# Substitutions in a nanobody against a Deinococcus DUF3006 protein

Target, a DUF3006 domain-containing protein from Deinococcus (possibly one domain of it): MRDGQERWTVDGIEDGPQGRLARVERGDGLTFDVPLSVLPPGTREGDLLAVQEGPDGVTLHLLPAETHARRVAAQRELDALNGAAPDTEGEITL

Starting nanobody: QVQLVESGGGLVQAGGSLRLSCAASGSITRILAMGWYRQAPGKERELVAAIAASGRTTYADSVKGRFTISRDNAKNTVYLQMNSLKPEDTAVYYCNFERLSRGPGSPGLLTYWGKGTPVTVSS

Co-folded model of the target and the binder:
Amino acid sequence: MRDGQERWTVDGIEDGPQGRLARVERGDGLTFDVPLSVLPPGTREGDLLAVQEGPDGVTLHLLPAETHARRVAAQRELDALNGAAPDTEGEITL
Amino acid sequence: QVQLVESGGGLVQAGGSLRLSCAASGSITRILAMGWYRQAPGKERELVAAIAASGRTTYADSVKGRFTISRDNAKNTVYLQMNSLKPEDTAVYYCNFERLSRGPGSPGLLTYWGKGTPVTVSS
Repeated sequence: MRDGQERWTVDGIEDGPQGRLARVERGDGLTFDVPLSVLPPGTREGDLLAVQEGPDGVTLHLLPAETHARRVAAQRELDALNGAAPDTEGEITL
Repeated sequence: QVQLVESGGGLVQAGGSLRLSCAASGSITRILAMGWYRQAPGKERELVAAIAASGRTTYADSVKGRFTISRDNAKNTVYLQMNSLKPEDTAVYYCNFERLSRGPGSPGLLTYWGKGTPVTVSS
């Protein structure tokens, strides 16, 4: 139950017709736009947010340590791909 | 089905005050945000003020320092205190609520709008 804490990823922040919007992605892959004003101050693209439901409604909280760990892991994967396969022409399917 | 009902609009002289209220006609849960928008004739609807479930508020620059959004403890009612009103504030004012939806095929976010309450500020 506690292990199922919902997290969103901020996929992008863009201008919309009624102000700035953030595109968020749920763990199940669903994406949708929310007003930037509902996100914690300082939220940036790529941030992880904990979704907390309570008696006052739904609040969102930054997860800076987890965001940093994810960015480090993603950079290591990118570095490994660049170092391991400097020329991938015609050899990869899928 | 949830309906939003605005009240408190009307005619007021410049410099006056009005307090708008917006109440949901049913139980609404998983609220992310509530807000007030306005639309003057010939103009696009614009954000006036919003309040998140966290209590964080946002205001349009044109109303900062004059308008205050608040939410009561029941969480199903949102208010807009409008002070130092100007003729430029004349518009139809709409409240909205935004909540998280559930289930497959849902849009993720559900938005409810009131029918609007007209505010006229005379010089």

The site is largely a hydrophobic strand surface formed by target Trp8, Phe32, Val34, Pro35 and Val58, flanked by helical Ser37 and Val38 and by acidic Glu53 and Asp56. The nanobody meets it with all three binding loops (CDR1, CDR2 and CDR3) and part of its framework. Numbering is sequential along each chain and follows no antibody scheme.

All structures are modeled, so every binding effect is a prediction rather than a measurement. Each round alters the best design so far, called the template.

## Round 1: I31T + A33D

I31T + A33D, in CDR1, comes out far behind in the prediction. In the template, binder Ile31 forms a backbone hydrogen bond with target Val58, and binder Ala33 grazes target Val38. The variant cannot be placed reliably. Burying a charged aspartate beside valine is a plausible cost, though neither substitution is tested alone.

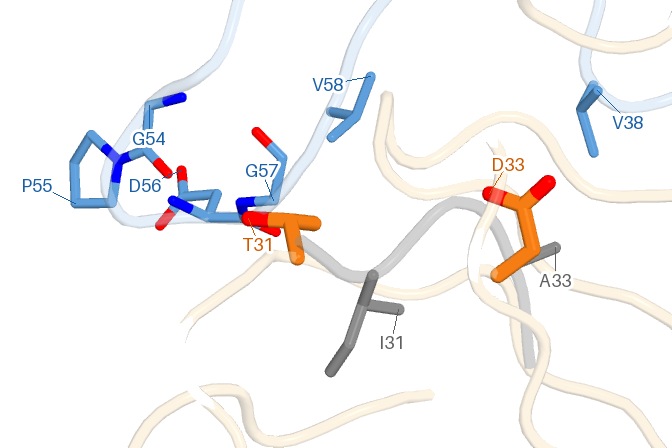
I31T + A33D overlaid on the template pose near target Val38 and Val58, with old side chains gray, new ones orange and target residues blue. Dashes in these pictures mark polar contacts in a single prediction; a bond that most other predictions lack is treated as absent in the text.

## Round 2: P107V + G108I

P107V + G108I is predicted to impair binding greatly. Both original CDR3 residues only brush target Leu30 and Phe32, and the variant has no dependable pose. Proline and glycine may support a loop shape that branched side chains disfavor.

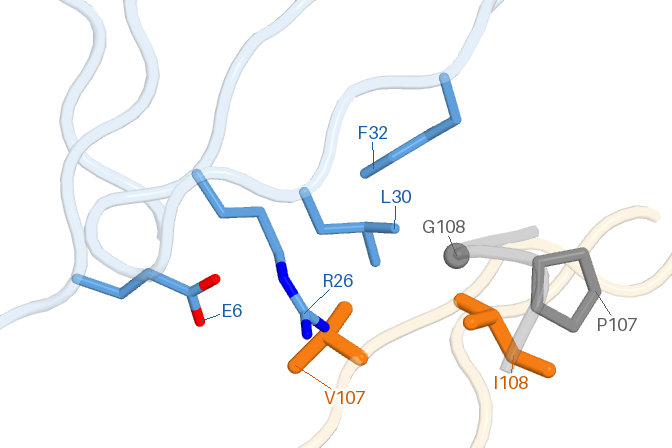
P107V + G108I overlaid on the template pose near target Leu30 and Phe32.

## Round 3: G108D + L109F

With G108D + L109F, the design falls far behind in the prediction. In CDR3, Phe109 lies against target Phe32 and Val34 as leucine did, while Asp108 finds no lasting partner. Binder Leu32 loses its packing on target Val34 and Val38, suggesting a poorer hydrophobic fit.

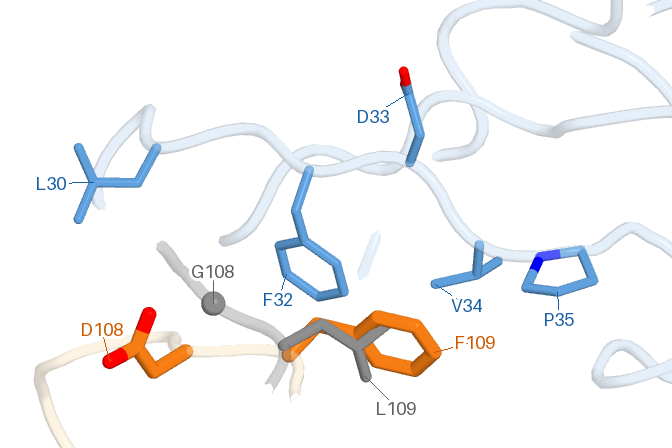
G108D + L109F beside target Leu30, Phe32 and Val34.

## Round 4: A53H + G108V

The prediction puts A53H + G108V far behind the template. Binder Ala53, in CDR2, originally rests on target Gly57 and Val58, where histidine may not fit. Valine also removes the flexibility of binder Gly108. Without a trustworthy pose, the cause stays open.

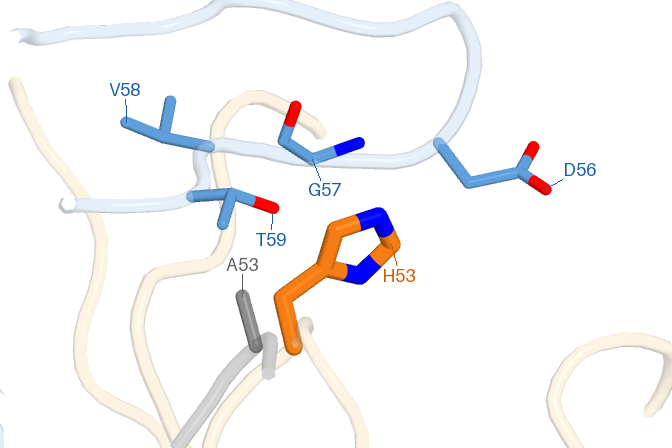
A53H beside target Gly57 and Val58.

## Round 5: R56V + T58Y

R56V + T58Y, in CDR2, is predicted to impair binding severely. In the template, binder Arg56 hydrogen-bonds to the backbone of target Leu39 and lies against target Pro41, while binder Thr58 meets target Ser37. No reliable pose emerges. Valine cannot supply that side-chain hydrogen bond, and tyrosine may crowd the helix.

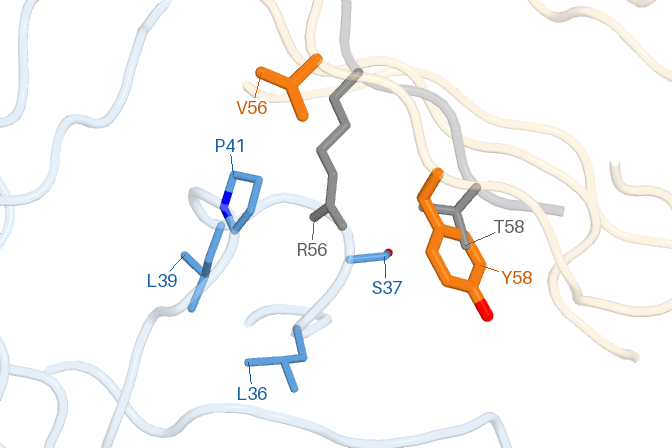
R56V + T58Y near target Ser37, Leu39 and Pro41.

## Round 6: R30K + L100F

R30K + L100F comes out far behind in the prediction. Arg30 of CDR1 originally forms a salt bridge with target Glu53, and Leu100 of CDR3 sits among target Trp8, Phe32 and Val58. The variant's placement is uncertain. Lysine keeps the charge with less reach, and phenylalanine may be too bulky.

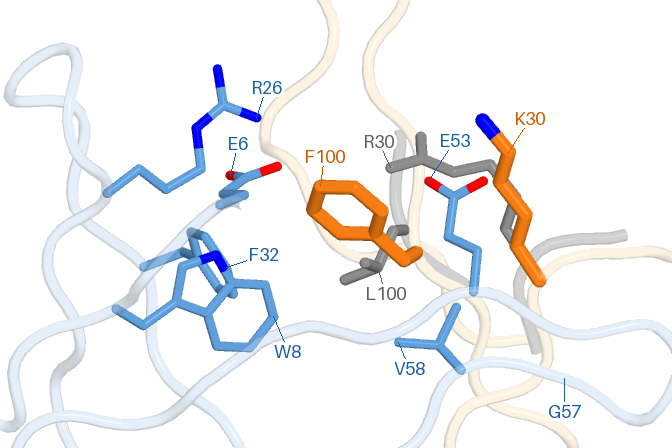
R30K + L100F near target Trp8, Phe32, Glu53 and Val58.

## Round 7: G108A + L109W

For G108A + L109W, predicted binding is greatly impaired. Binder Leu109 covers target Phe32 and Val34 in the template, but the variant finds no convincing pose. As in round 3, an aromatic residue at binder position 109 accompanies the loss of Gly108, so their effects cannot be separated.

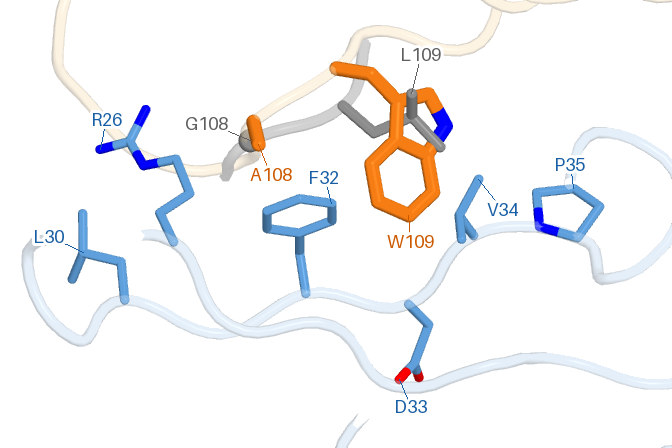
G108A + L109W beside target Leu30, Phe32 and Val34.

## Round 8: T29S + R99Q

T29S + R99Q comes out about level in the prediction and is not kept. Neither position, in CDR1 and CDR3 respectively, holds a steady target contact before or after. Elsewhere, binder Arg30 trades its salt bridge with target Glu53 for packing on target Val58. Binder Asn73 takes over from binder Lys75 in packing on target Asp56 and adds a hydrogen bond. These shifts may offset one another.

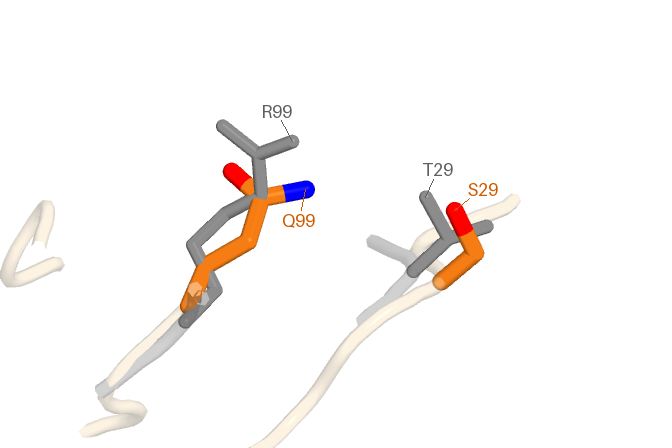
T29S + R99Q, with no target residue close enough to draw.

## Round 9: A50I + S54R

A50I + S54R, in CDR2, is predicted to impair binding sharply. Binder Ala50 and Ser54 only skim target Ser37 and Thr59, whereas their replacements pack against target Val38 and Thr59. Other contacts shift, with binder Leu32 losing target Val34, but the contacts do not explain so large a decline.

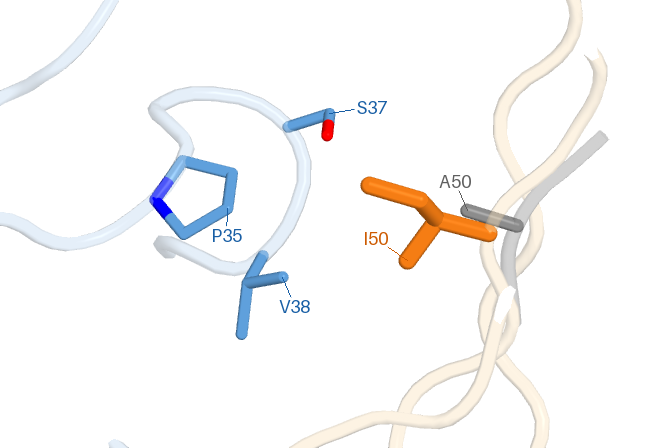
A50I beside target Pro35, Ser37 and Val38.

## Round 10: R56E + L100N

R56E + L100N lands far behind in the prediction. The variant has no reliable pose. Glutamate cannot donate the hydrogen bond that binder Arg56 gives to the target backbone, and asparagine probably suits the hydrophobic surface of target Trp8, Phe32 and Val58 poorly.

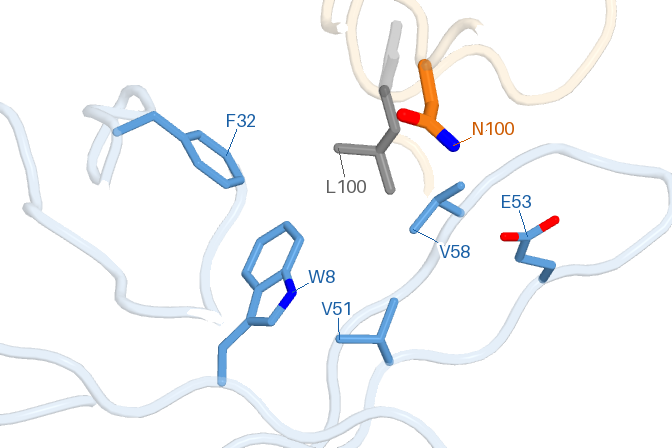
L100N overlaid on the template pose near target Trp8, Phe32 and Val58.

## Round 11: I31L + L32W

The CDR1 pair I31L + L32W greatly impairs predicted binding. In the template, binder Leu32 nestles among target Val34, Val38 and Val58. The variant cannot be positioned with confidence. Tryptophan may overfill that space, whereas leucine could in principle keep the backbone bond made by binder Ile31.

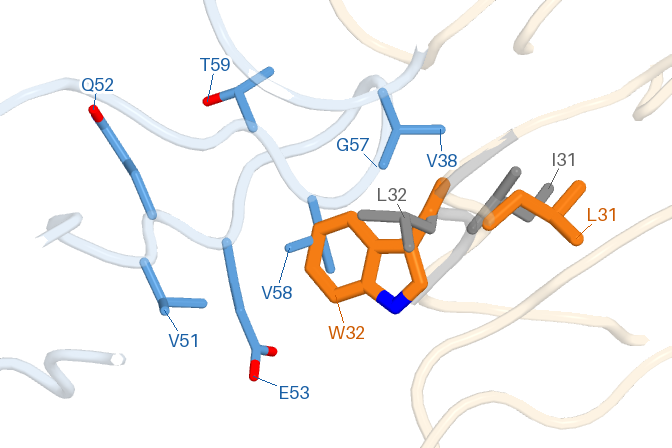
I31L + L32W overlaid on the template pose near target Val38 and Val58.

## Round 12: L100F + S101G

L100F + S101G comes out far behind in the prediction. Binder Ser101 has no steady contact to lose, and the variant yields no dependable pose. This second setback with binder Phe100 suggests crowding near target Trp8 and Val58, although glycine may also loosen CDR3.

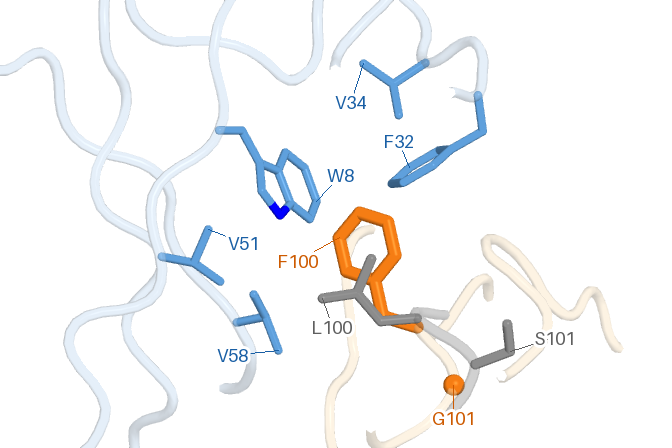
L100F + S101G near target Trp8, Phe32 and Val58.

## Round 13: A50P + A52V

A50P + A52V is predicted to improve binding and becomes the template. In CDR2, Ala52 only grazes target Ser37 and Val38, but Val52 packs against the latter. Binder Pro50, like the alanine before it, touches the helix lightly. Binder Ala33 also gains packing on target Val38, while binder Leu32 and Ala53 lose target Val34 and Val58, respectively. Better burial of the helix's valine may explain the pair's advantage.

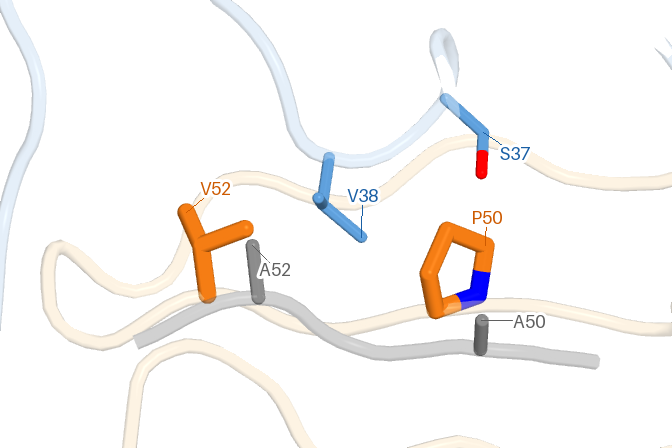
A50P + A52V beside target Ser37 and Val38.

## Round 14: I31S + E98L

I31S + E98L comes out ahead in the prediction, and both substitutions are carried forward. Binder Ser31 keeps the backbone hydrogen bond with target Val58, and Leu98 in CDR3 rests on target Pro35 as glutamate did. The partners are unchanged, but leucine plausibly covers the proline ring without the cost of burying a charge.

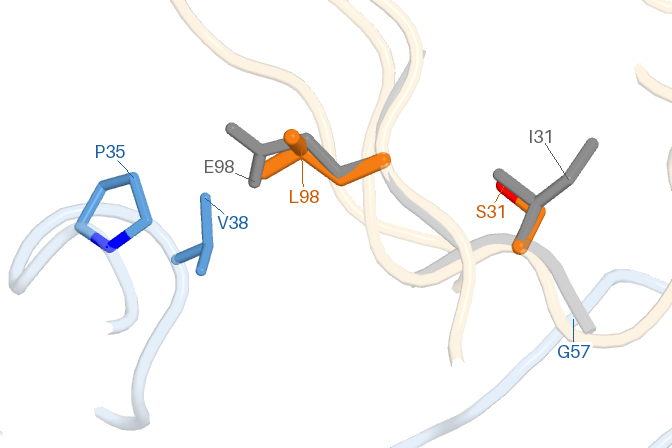
I31S + E98L near target Pro35, Val38 and Gly57.

## Round 15: L32S + A33I

L32S + A33I is predicted to impair binding severely. In the current template, binder Leu32 contacts target Val38, Val58 and Leu60, and binder Ala33 also meets target Val38. The variant's pose is unreliable. Serine likely gives up hydrophobic packing, while isoleucine adds bulk where room seems scarce.

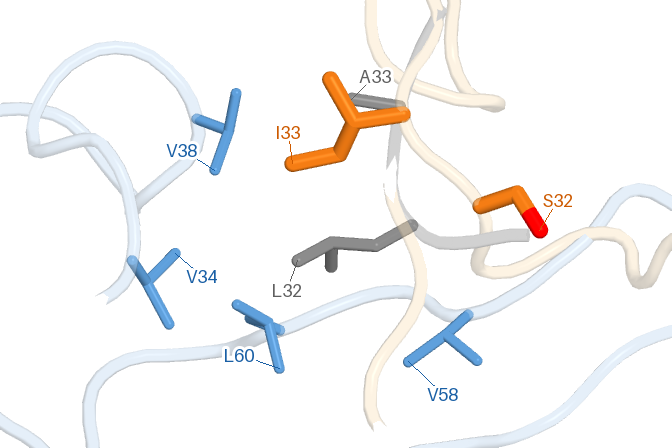
L32S + A33I overlaid on the template pose near target Val38, Val58 and Leu60.

## Round 16: A33L + R102S

The prediction places A33L + R102S far behind. The pose shifts, and binder Leu33 lies against target Arg26, whereas alanine met target Val38. In CDR3, Ser102 loses the arginine's salt bridge to target Glu53. Binder Leu32 and Leu98 also part from target Val58 and Pro35, respectively. Crowding, the lost charge or both may displace the nanobody.

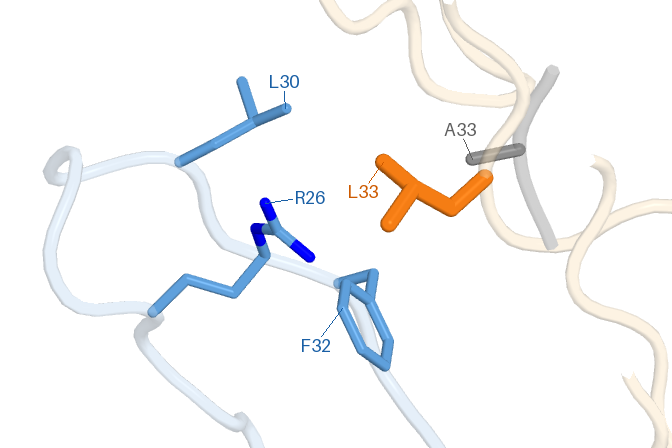
A33L near target Arg26, Leu30 and Phe32, with the template overlaid on the variant's pose.

## Round 17: A33Y + S106N

A33Y + S106N comes out far behind in the prediction. The nanobody adopts a different pose, in which its Tyr33 packs on target Leu78, Ile92 and Leu94 and hydrogen-bonds to target Asn82. In CDR3, Asn106 loses serine's faint contact with target Leu30. Tyrosine probably cannot fit beside target Val38 in the original arrangement.

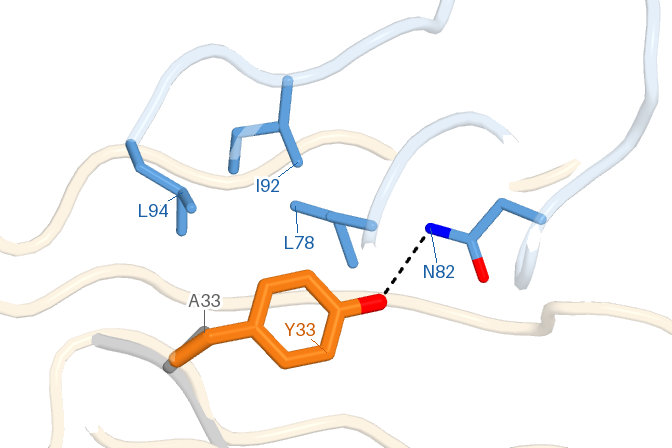
A33Y near target Leu78, Asn82, Ile92 and Leu94, with the template overlaid on the variant's pose.

## Round 18: S31M + L100A

S31M + L100A is predicted to improve binding and is kept. Binder Met31 retains the backbone bond to target Val58, and binder Ala100 still meets target Trp8 and Val58. Binder Leu32 exchanges target Val58 for Trp8, binder Arg30 and Thr58 gain packing, and binder Arg102 loses its bridge to target Glu53. The smaller alanine may let the loops settle differently, although methionine could also contribute.

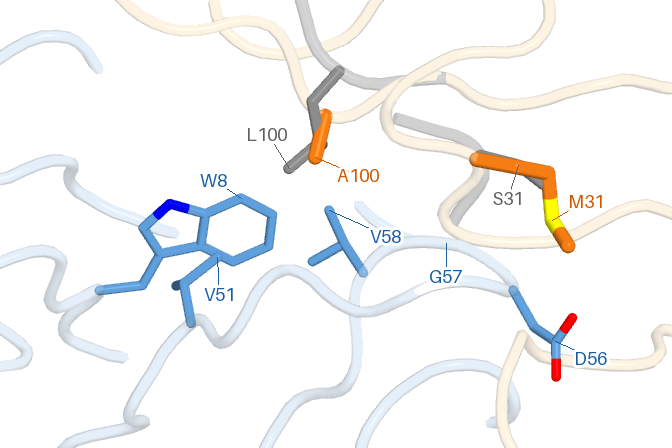
S31M + L100A near target Trp8, Gly57 and Val58.

## The resulting design

The best design carries S31M + L100A on top of A50P + A52V + E98L, so methionine replaces the original Ile31. It comes out far ahead of the starting nanobody in the prediction, with a confidently modeled interface.

Final sequence: QVQLVESGGGLVQAGGSLRLSCAASGSITRMLAMGWYRQAPGKERELVAPIVASGRTTYADSVKGRFTISRDNAKNTVYLQMNSLKPEDTAVYYCNFLRASRGPGSPGLLTYWGKGTPVTVSS

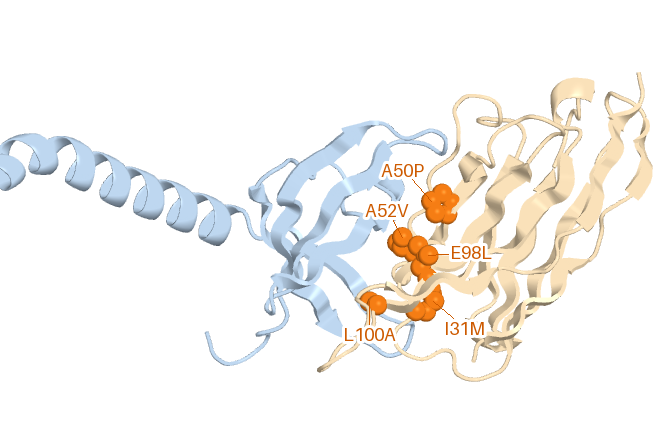
The final complex, with the target pale blue, the binder pale orange and side chains that differ from the start as orange spheres.

## What this target wants from a binder

The predictions favor modest, nonpolar side chains at the center of the site. Binder Leu32, Ala33, Pro50 and Val52 surround target Val38. Binder Leu98 covers target Pro35, binder Ala100 meets target Trp8 and Val58, and binder Leu109 lies on target Phe32 and Val34. Binder position 31 bonds through its backbone, and does so with isoleucine, serine or methionine.

Around this center, the favored design supplies positive charges and hydrogen bonds. Binder Arg30 pairs with target Glu6 and Glu53, and binder Arg102 with target Glu6. Binder Arg56 bonds to the target backbone from Ser37 to Leu39, framework Arg71 and Asn73 engage target Asp56, and the CDR3 backbone bonds to target Arg26.

The predictions disfavor designs that enlarge binder Ala33, replace Leu32, Arg56 or Gly108, put aromatic rings at positions 100 or 109, or bring polar side chains into the center. Because substitutions always come in pairs, each single-position preference is an inference. Overall, a close fit appears to matter more than added bulk.